Design review of a minibinder against a (2Fe-2S)-binding protein

A tyrosine at the very end of the chain was the most distinctive residue of the site on this target, a (2Fe-2S)-binding protein from Pseudomonadota. Its large ring stood out on a surface of helix and loops where many side chains were small. The structures and effects on binding described here came from a structure prediction model, so they are presumably sensible estimates, but none was measured.

Target sequence: MPLLIFRDHQGNQYDVEANCGDSVMNAAVLAGIDGILAECGGSLSCATCHAHVQPERFNELPEASSHEQAMLEGAVEPSQTSRLTCQIEVTDAMEGMIFTLPPSQY

Starting binder, 90 residues: GLRIRVRVDIEAHEGMEELRRLVRVDVELLPEGLVRAIVRVGDRRVPHVADANEDHDEYHRLRIAPGIRVEIRSRVRRRVVDIDIRIVLQ

This is the structural model for those sequences.
């Protein structure tokens, strides 16, 4: 169970033990992280699971699909490290990876 | 080819009529038959993406802030993309 690190816009840090095979969004929701709304439940029909991936490790992740990239351009404060966390599958290689939350999801 | 039809309806309740000016909808055709709509109401935003290559009929009702609801009906049939957006300001 890799440890994932979430940081919100207020500076709080949440260390989350995640199950491989779940999405990063699912790990955040199960841990009660308020900055991930997940309104669509991971169906790629909203952008409310948006987070910025730690820049040093961003390229470790599989490339976002064209659909995800299109959604991200409409997310709050999109950046080059933005991902929709419902599209990221948890793996052991992600141990210690940091996800920074935007100030809001709408 | 691909035909894109967008309708936007703003329902402003009593006292909210001037907030219509805060509504902006941007629609863009992207590579690979993706159509993206971004609904903005003031500082709030909602993206929606329709894939013109896959027929569908979807409905999304989103409360994006107190007093602001966005409803999106997205239909694709035979390469016609219909996006109906209703914004309720109350």
């Amino acid at each position: 169970m890799p440890l994932l690190i979430f940081r919100d816009h207020q500076g709080n840090q949440y260390d989350v033990e995640a199950n491989c095979g779940d999405s990063v969004m699912n790990a955040a929701v199960l841990a009660g992280i308020d900055g991930i709304l997940a309104e669509c439940g991971g169906s790629l029909s909203c952008a409310t699971c948006h987070a910025h991936v730690q820049p040093e490790r961003f390229n470790e992740l599989p490339e976002a699909s064209s659909h995800e990239q299109a959604m991200l351009e409409g997310a709050v404060e999109p950046s080059q490290t933005s991902r929709l966390t419902c599209q990221i599958e948890v793996t052991d290689a992600m141990e210690g990876m940091i996800f920074t939350l935007p100030p809001s999801q709408y | 080819g691909l035909r894109i039809r967008v309708r936007v309806d703003i329902e402003a309740h009593e006292g909210m009529e001037e907030l219509r000016r805060l509504v902006r909808v941007d629609v863009e055709l992207l590579p690979e038959g993706l159509v993206r709509a971004i609904v903005r109401v003031g500082d709030r935003r909602v993206p929606h993406v329709a894939d013109a290559n896959e027929d569908h009929d979807e409905y999304h009702r989103l409360r994006i802030a107190p007093g602001i609801r966005v409803e999106i009906r997205s239909r694709v049939r035979r390469r016609v993309v219909d996006i109906d957006i209703r914004i309720v300001l109350q």

At the start, binder residues R44, V46 and I64 lay against that tyrosine, Y106. The binder's second to fourth strands covered the target's helical stretch from S66 to G74, while binder R45 reached the loop just beyond it. Each round edited the baseline, meaning the best design so far, and was compared with it.

Round 1 tried R36→K/I64→L, and the modelled interaction got weaker. Binder R36, on the third strand, had formed a salt bridge with target E73 and a hydrogen bond to the backbone of target A70, while I64 had rested on the tyrosine. Lysine keeps the charge but may have been less able to serve both partners. The variant had no reliable placement, and neither edit could be blamed alone.

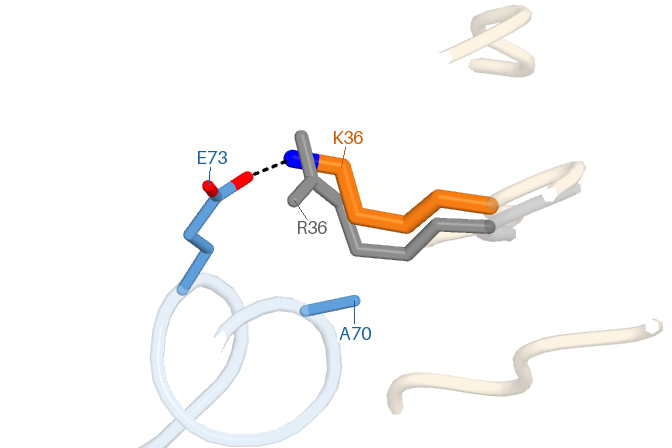
R36→K is shown with target A70 and E73, the old side chain in gray, the new one in orange and the target's residues in blue. Dashes in these pictures mark polar contacts in a single prediction; a bond that most other predictions lack is treated as absent in the text.

In round 2, I38→A weakened the predicted interaction. The isoleucine, also on the third strand, had covered target G74. Glycine leaves the helix backbone exposed to a partner's side chain, and alanine was probably too short to reach it, although the new pose was uncertain.

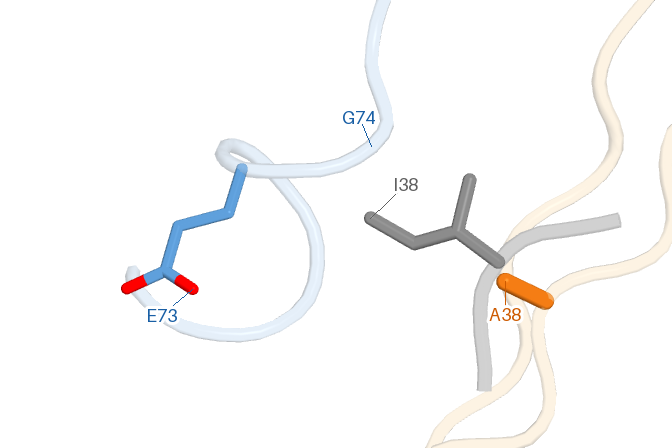
I38→A is shown beside target E73 and G74.

Round 3 combined I38→L/I64→A and gave a weaker modelled interaction. The two isoleucines had touched target G74 and Y106, respectively, and their replacements could not be located with confidence. A different branching pattern over the glycine, less hydrophobic surface against the tyrosine, or both could have been responsible.

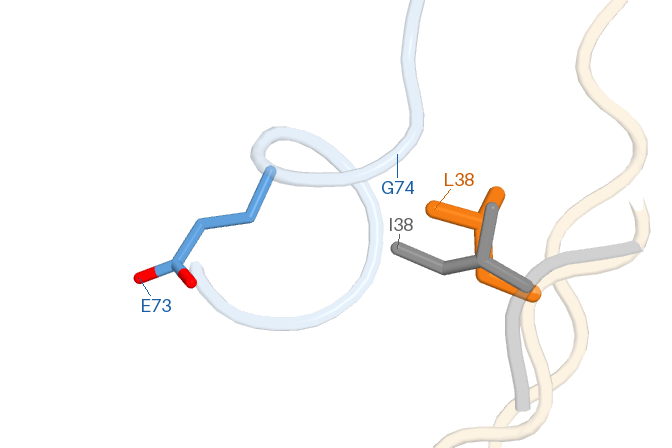
I38→L is shown near target E73 and G74, with the variant laid onto the earlier design's pose.

With L62→F in round 4, the modelled interaction grew stronger, and the variant became the baseline. Leucine at this fifth-strand position had only grazed target E39 and Y106, whereas phenylalanine settled against target C46 and Y106. The gain belonged to this single edit, probably because the larger, flat ring spanned a gap between the binder's sheet and the target's loops.

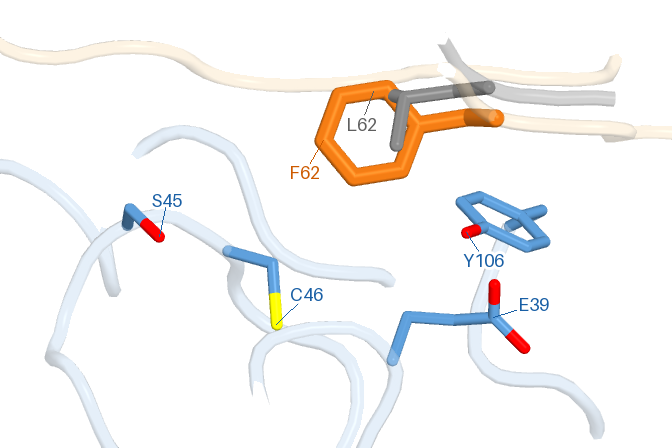
L62→F is shown among target E39, S45, C46 and Y106.

Round 5 introduced E17→R/F62→L, and the computed interaction became much weaker. Restoring leucine removed the ring that had met target C46 and Y106, and no dependable pose emerged. Binder E17, in the first helix, had made no lasting contact with the target, but its charge reversal may have added to the loss.

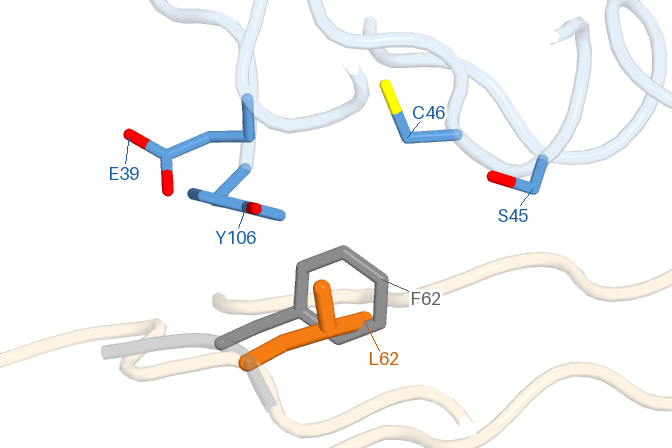
F62→L is shown with target E39, S45, C46 and Y106.

Round 6 paired R3→E/I64→V, which made the modelled interaction much stronger, and both edits were carried forward. Position 3, on the binder's first strand, had no steady contact before or after, and valine lay against target Y106 as isoleucine had. The contacts therefore did not explain so large a gain. A better fit of the smaller branched side chain was possible, as was an indirect effect of the changed charge.

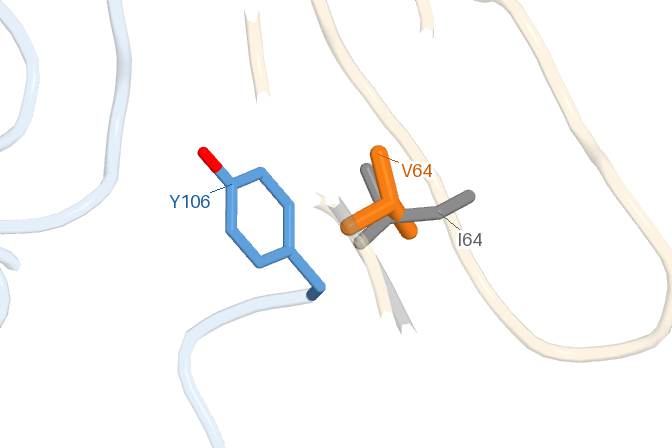
I64→V is shown next to target Y106.

After P47→V/V64→P in round 7, the predicted interaction was weaker. Binder P47, on the fourth strand, had by now been touching target A47, M71 and G74, and valine kept only the latter two. Binder R45 and H48 gained hydrogen bonds to the target's backbone, but packing was lost elsewhere against target E73 and G74. Proline at 64 still met target Y106, though its lack of a backbone NH may have disturbed the strand.

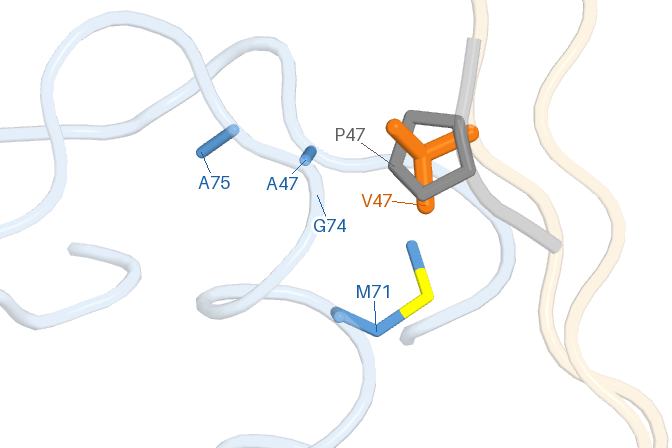
P47→V is shown with target A47, M71, G74 and A75.

Round 8 tested R63→W/V64→F, and the modelled interaction weakened sharply. Binder R63 had made a backbone hydrogen bond with target E39, whereas tryptophan lost that bond and merely brushed target Y106. Phenylalanine at 64 stayed on the tyrosine. Binder E58 gained a hydrogen bond to target S45, but binder R45 stopped packing against target G74 and A75, suggesting that the added bulk had shifted the sheet.

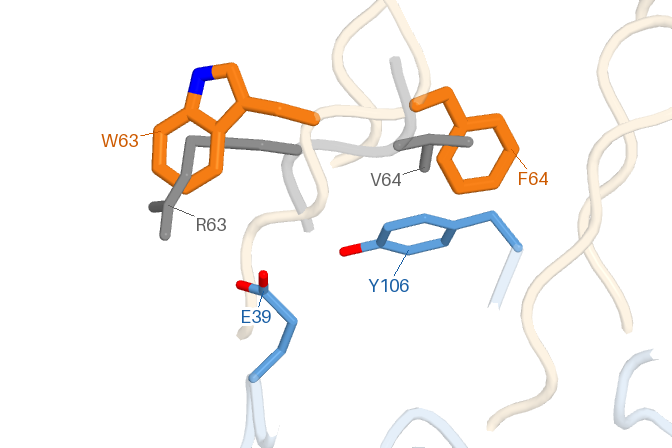
R63→W/V64→F is shown beside target E39 and Y106.

In round 9, R44→Y/P47→A left the computed interaction far weaker. Tyrosine at 44 kept the contact with target Y106, but the new alanine reached only target G74, giving up target A47 and M71. Binder R45 again lost its packing on target G74 and A75. New hydrogen bonds to target S45 and Y106 apparently could not make up for the poorer fit.

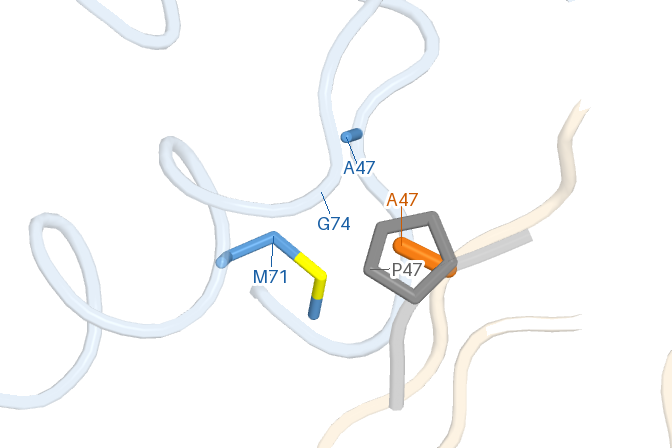
P47→A is shown against target A47, M71 and G74.

Round 10 made the edits R45→A/P47→A, and the modelled interaction fell off steeply. Between them, these two fourth-strand residues had covered target A47, M71 and the run from G74 to V76. Arginine's long chain can supply packing surface as well as charge, so two alanines probably left much of this patch bare. The variant's placement was too uncertain to confirm that.

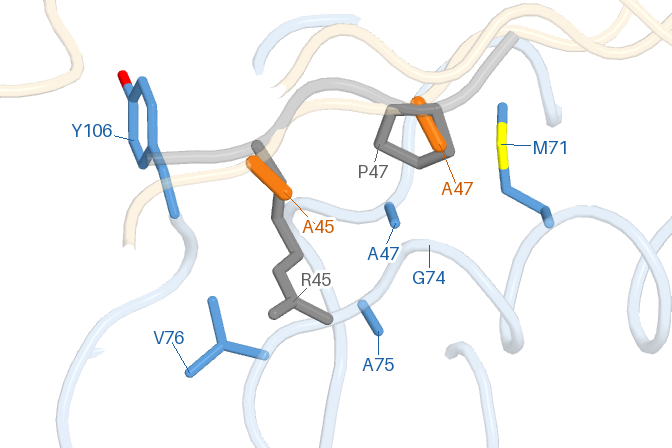
R45→A/P47→A is shown with target A47, M71, G74, A75, V76 and Y106.

P47→K/R63→H followed in round 11, with a much weaker predicted interaction and no trustworthy pose. Lysine put a long, charged side chain where proline had fitted against the nonpolar target residues A47, M71 and G74, and burying a charge there would likely be costly. Histidine may also have disturbed the backbone hydrogen bond between position 63 and target E39.

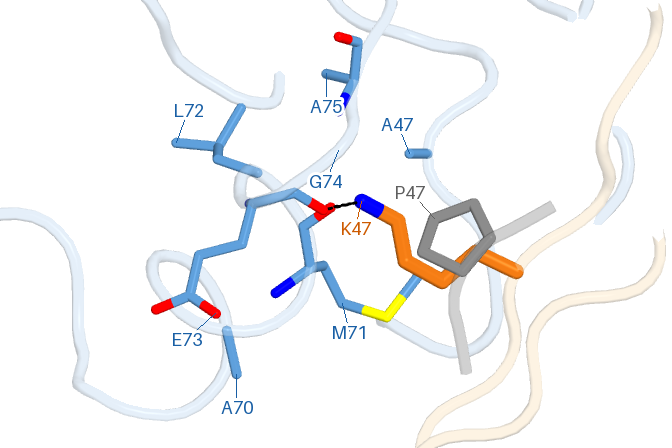
P47→K is shown with target A47 and the stretch from A70 to A75.

Round 12 brought H60→Q/V64→F, and the modelled interaction lost strength. Both fifth-strand positions kept their partners, target S45 for position 60 and target Y106 for position 64. Binder R45, however, no longer lay against target G74 and A75. The same loss had accompanied phenylalanine at 64 in round 8, which hinted that bulk there was felt on the fourth strand, although neither round isolated it.

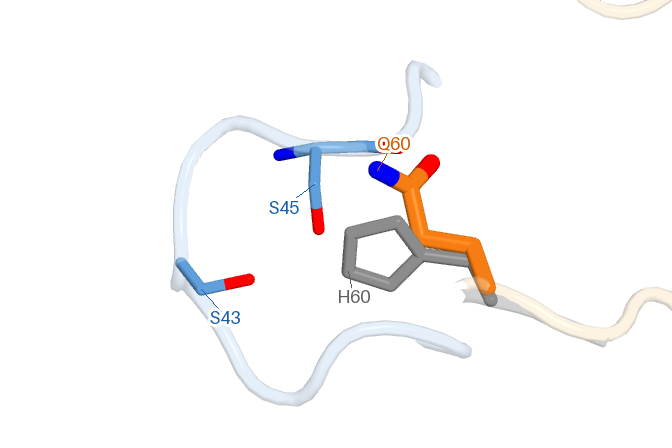
H60→Q is shown near target S43 and S45.

In round 13, P47→L made the modelled interaction much weaker. Leucine retained target M71 and G74 but lost target A47, and binder L30, L34 and R36 lost their packing on target A70, S66 and E73, respectively. Binder R45 and H48 picked up hydrogen bonds to the target's backbone, as in round 7. This edit isolated position 47, and it suggested that proline's compact ring let the rest of the sheet sit closely on the helix.

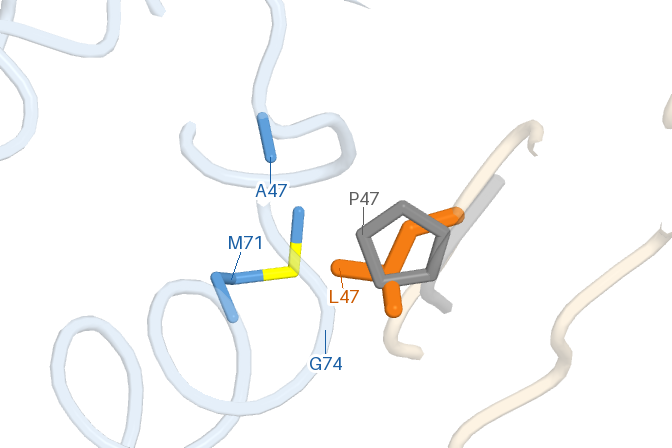
P47→L is shown beside target A47, M71 and G74.

Round 14 applied L30→V/P66→E, and the predicted interaction strengthened, so both edits entered the baseline. Binder L30, on the second strand, had rested on target A70, which the shorter valine only skimmed. Binder position 66, in a loop, made no steady contact as either proline or glutamate. The contacts offered no explanation for the gain, and neither edit could be credited alone.

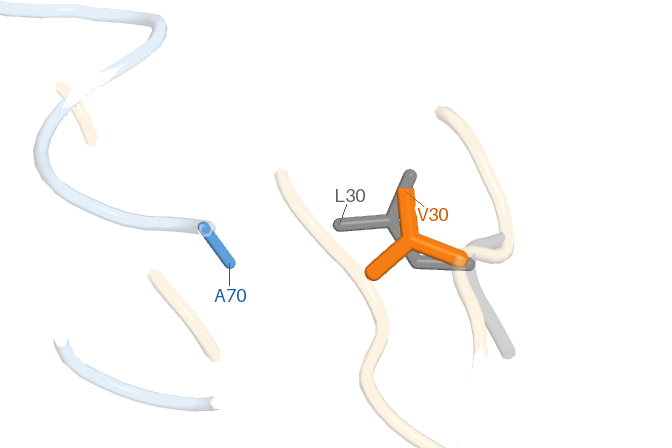
L30→V is shown next to target A70.

With R61→W/F62→V in round 15, the computed interaction became far weaker. Binder R61 had been only in glancing contact with target E39, while F62 had lain against target Y106. The variant could not be placed reliably. Loss of the ring at 62 was a plausible cause, in keeping with rounds 4 and 5, though the bulky tryptophan may have contributed.

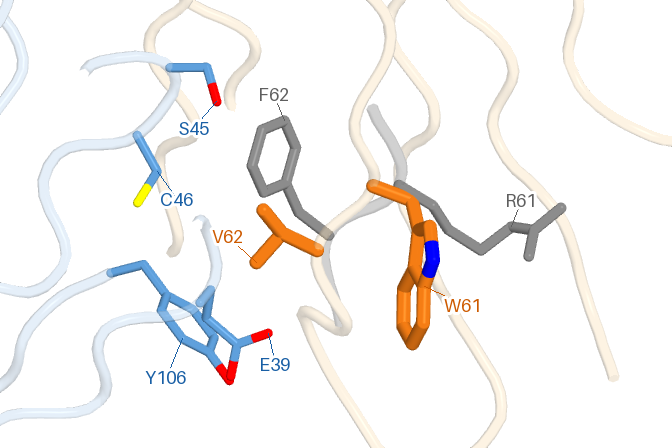
R61→W/F62→V is shown among target E39, S45, C46 and Y106.

Round 16 tried R63→I/V64→Y, and the modelled interaction weakened greatly. The original pair had supplied the backbone hydrogen bond with target E39 and a compact contact with target Y106. The new contacts were uncertain, but crowding by the added ring would have agreed with both rounds that put phenylalanine at 64. An effect of the isoleucine could not be excluded.

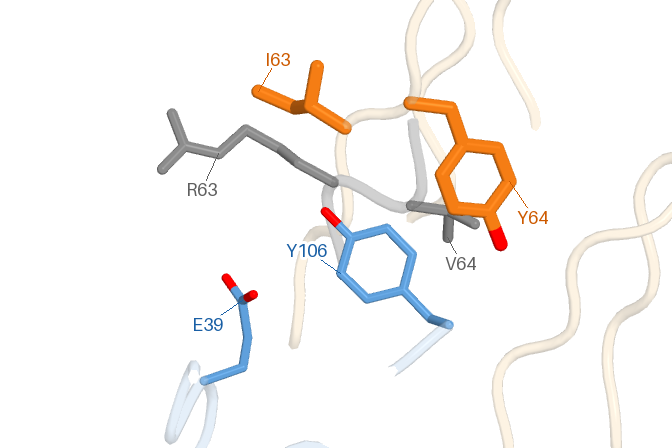
R63→I/V64→Y is shown with target E39 and Y106.

The best design overall was the baseline from round 14, carrying R3→E/L30→V/L62→F/I64→V/P66→E. Its modelled interaction was much stronger than that of the starting design, and its interface was predicted with confidence.

Final binder: GLEIRVRVDIEAHEGMEELRRLVRVDVELVPEGLVRAIVRVGDRRVPHVADANEDHDEYHRFRVAEGIRVEIRSRVRRRVVDIDIRIVLQ

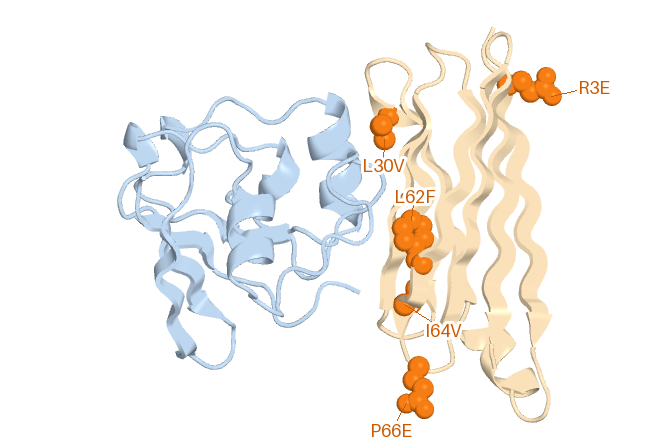
The whole final complex is shown with the target in pale blue, the binder in pale orange and the side chains that differ from the start as orange spheres.

The predictions favored a binder that surrounded target Y106 with R44, V46, an aromatic ring at 62 and a small branched side chain at 64, while R63 kept a backbone hydrogen bond with target E39. Phenylalanine at 62 had the clearest support, since positions 63 and 64 were only ever edited alongside another. Along the target's helix and adjoining loops, they favored proline at binder position 47, isoleucine at 38 over target G74, and the long arginines at 36 and 45, though neither arginine was tested alone. Binder E32 and L34 at target S66, and binder V49 against target H67, A70 and M71, completed the interface but were never varied.

The predictions argued against replacing binder P47, shrinking positions 38 or 62, or putting an aromatic ring at 64. Several variants gained hydrogen bonds while losing packing around target G74, and each had a weaker modelled interaction, so close nonpolar fit at that patch appeared to be worth more than added polar contacts.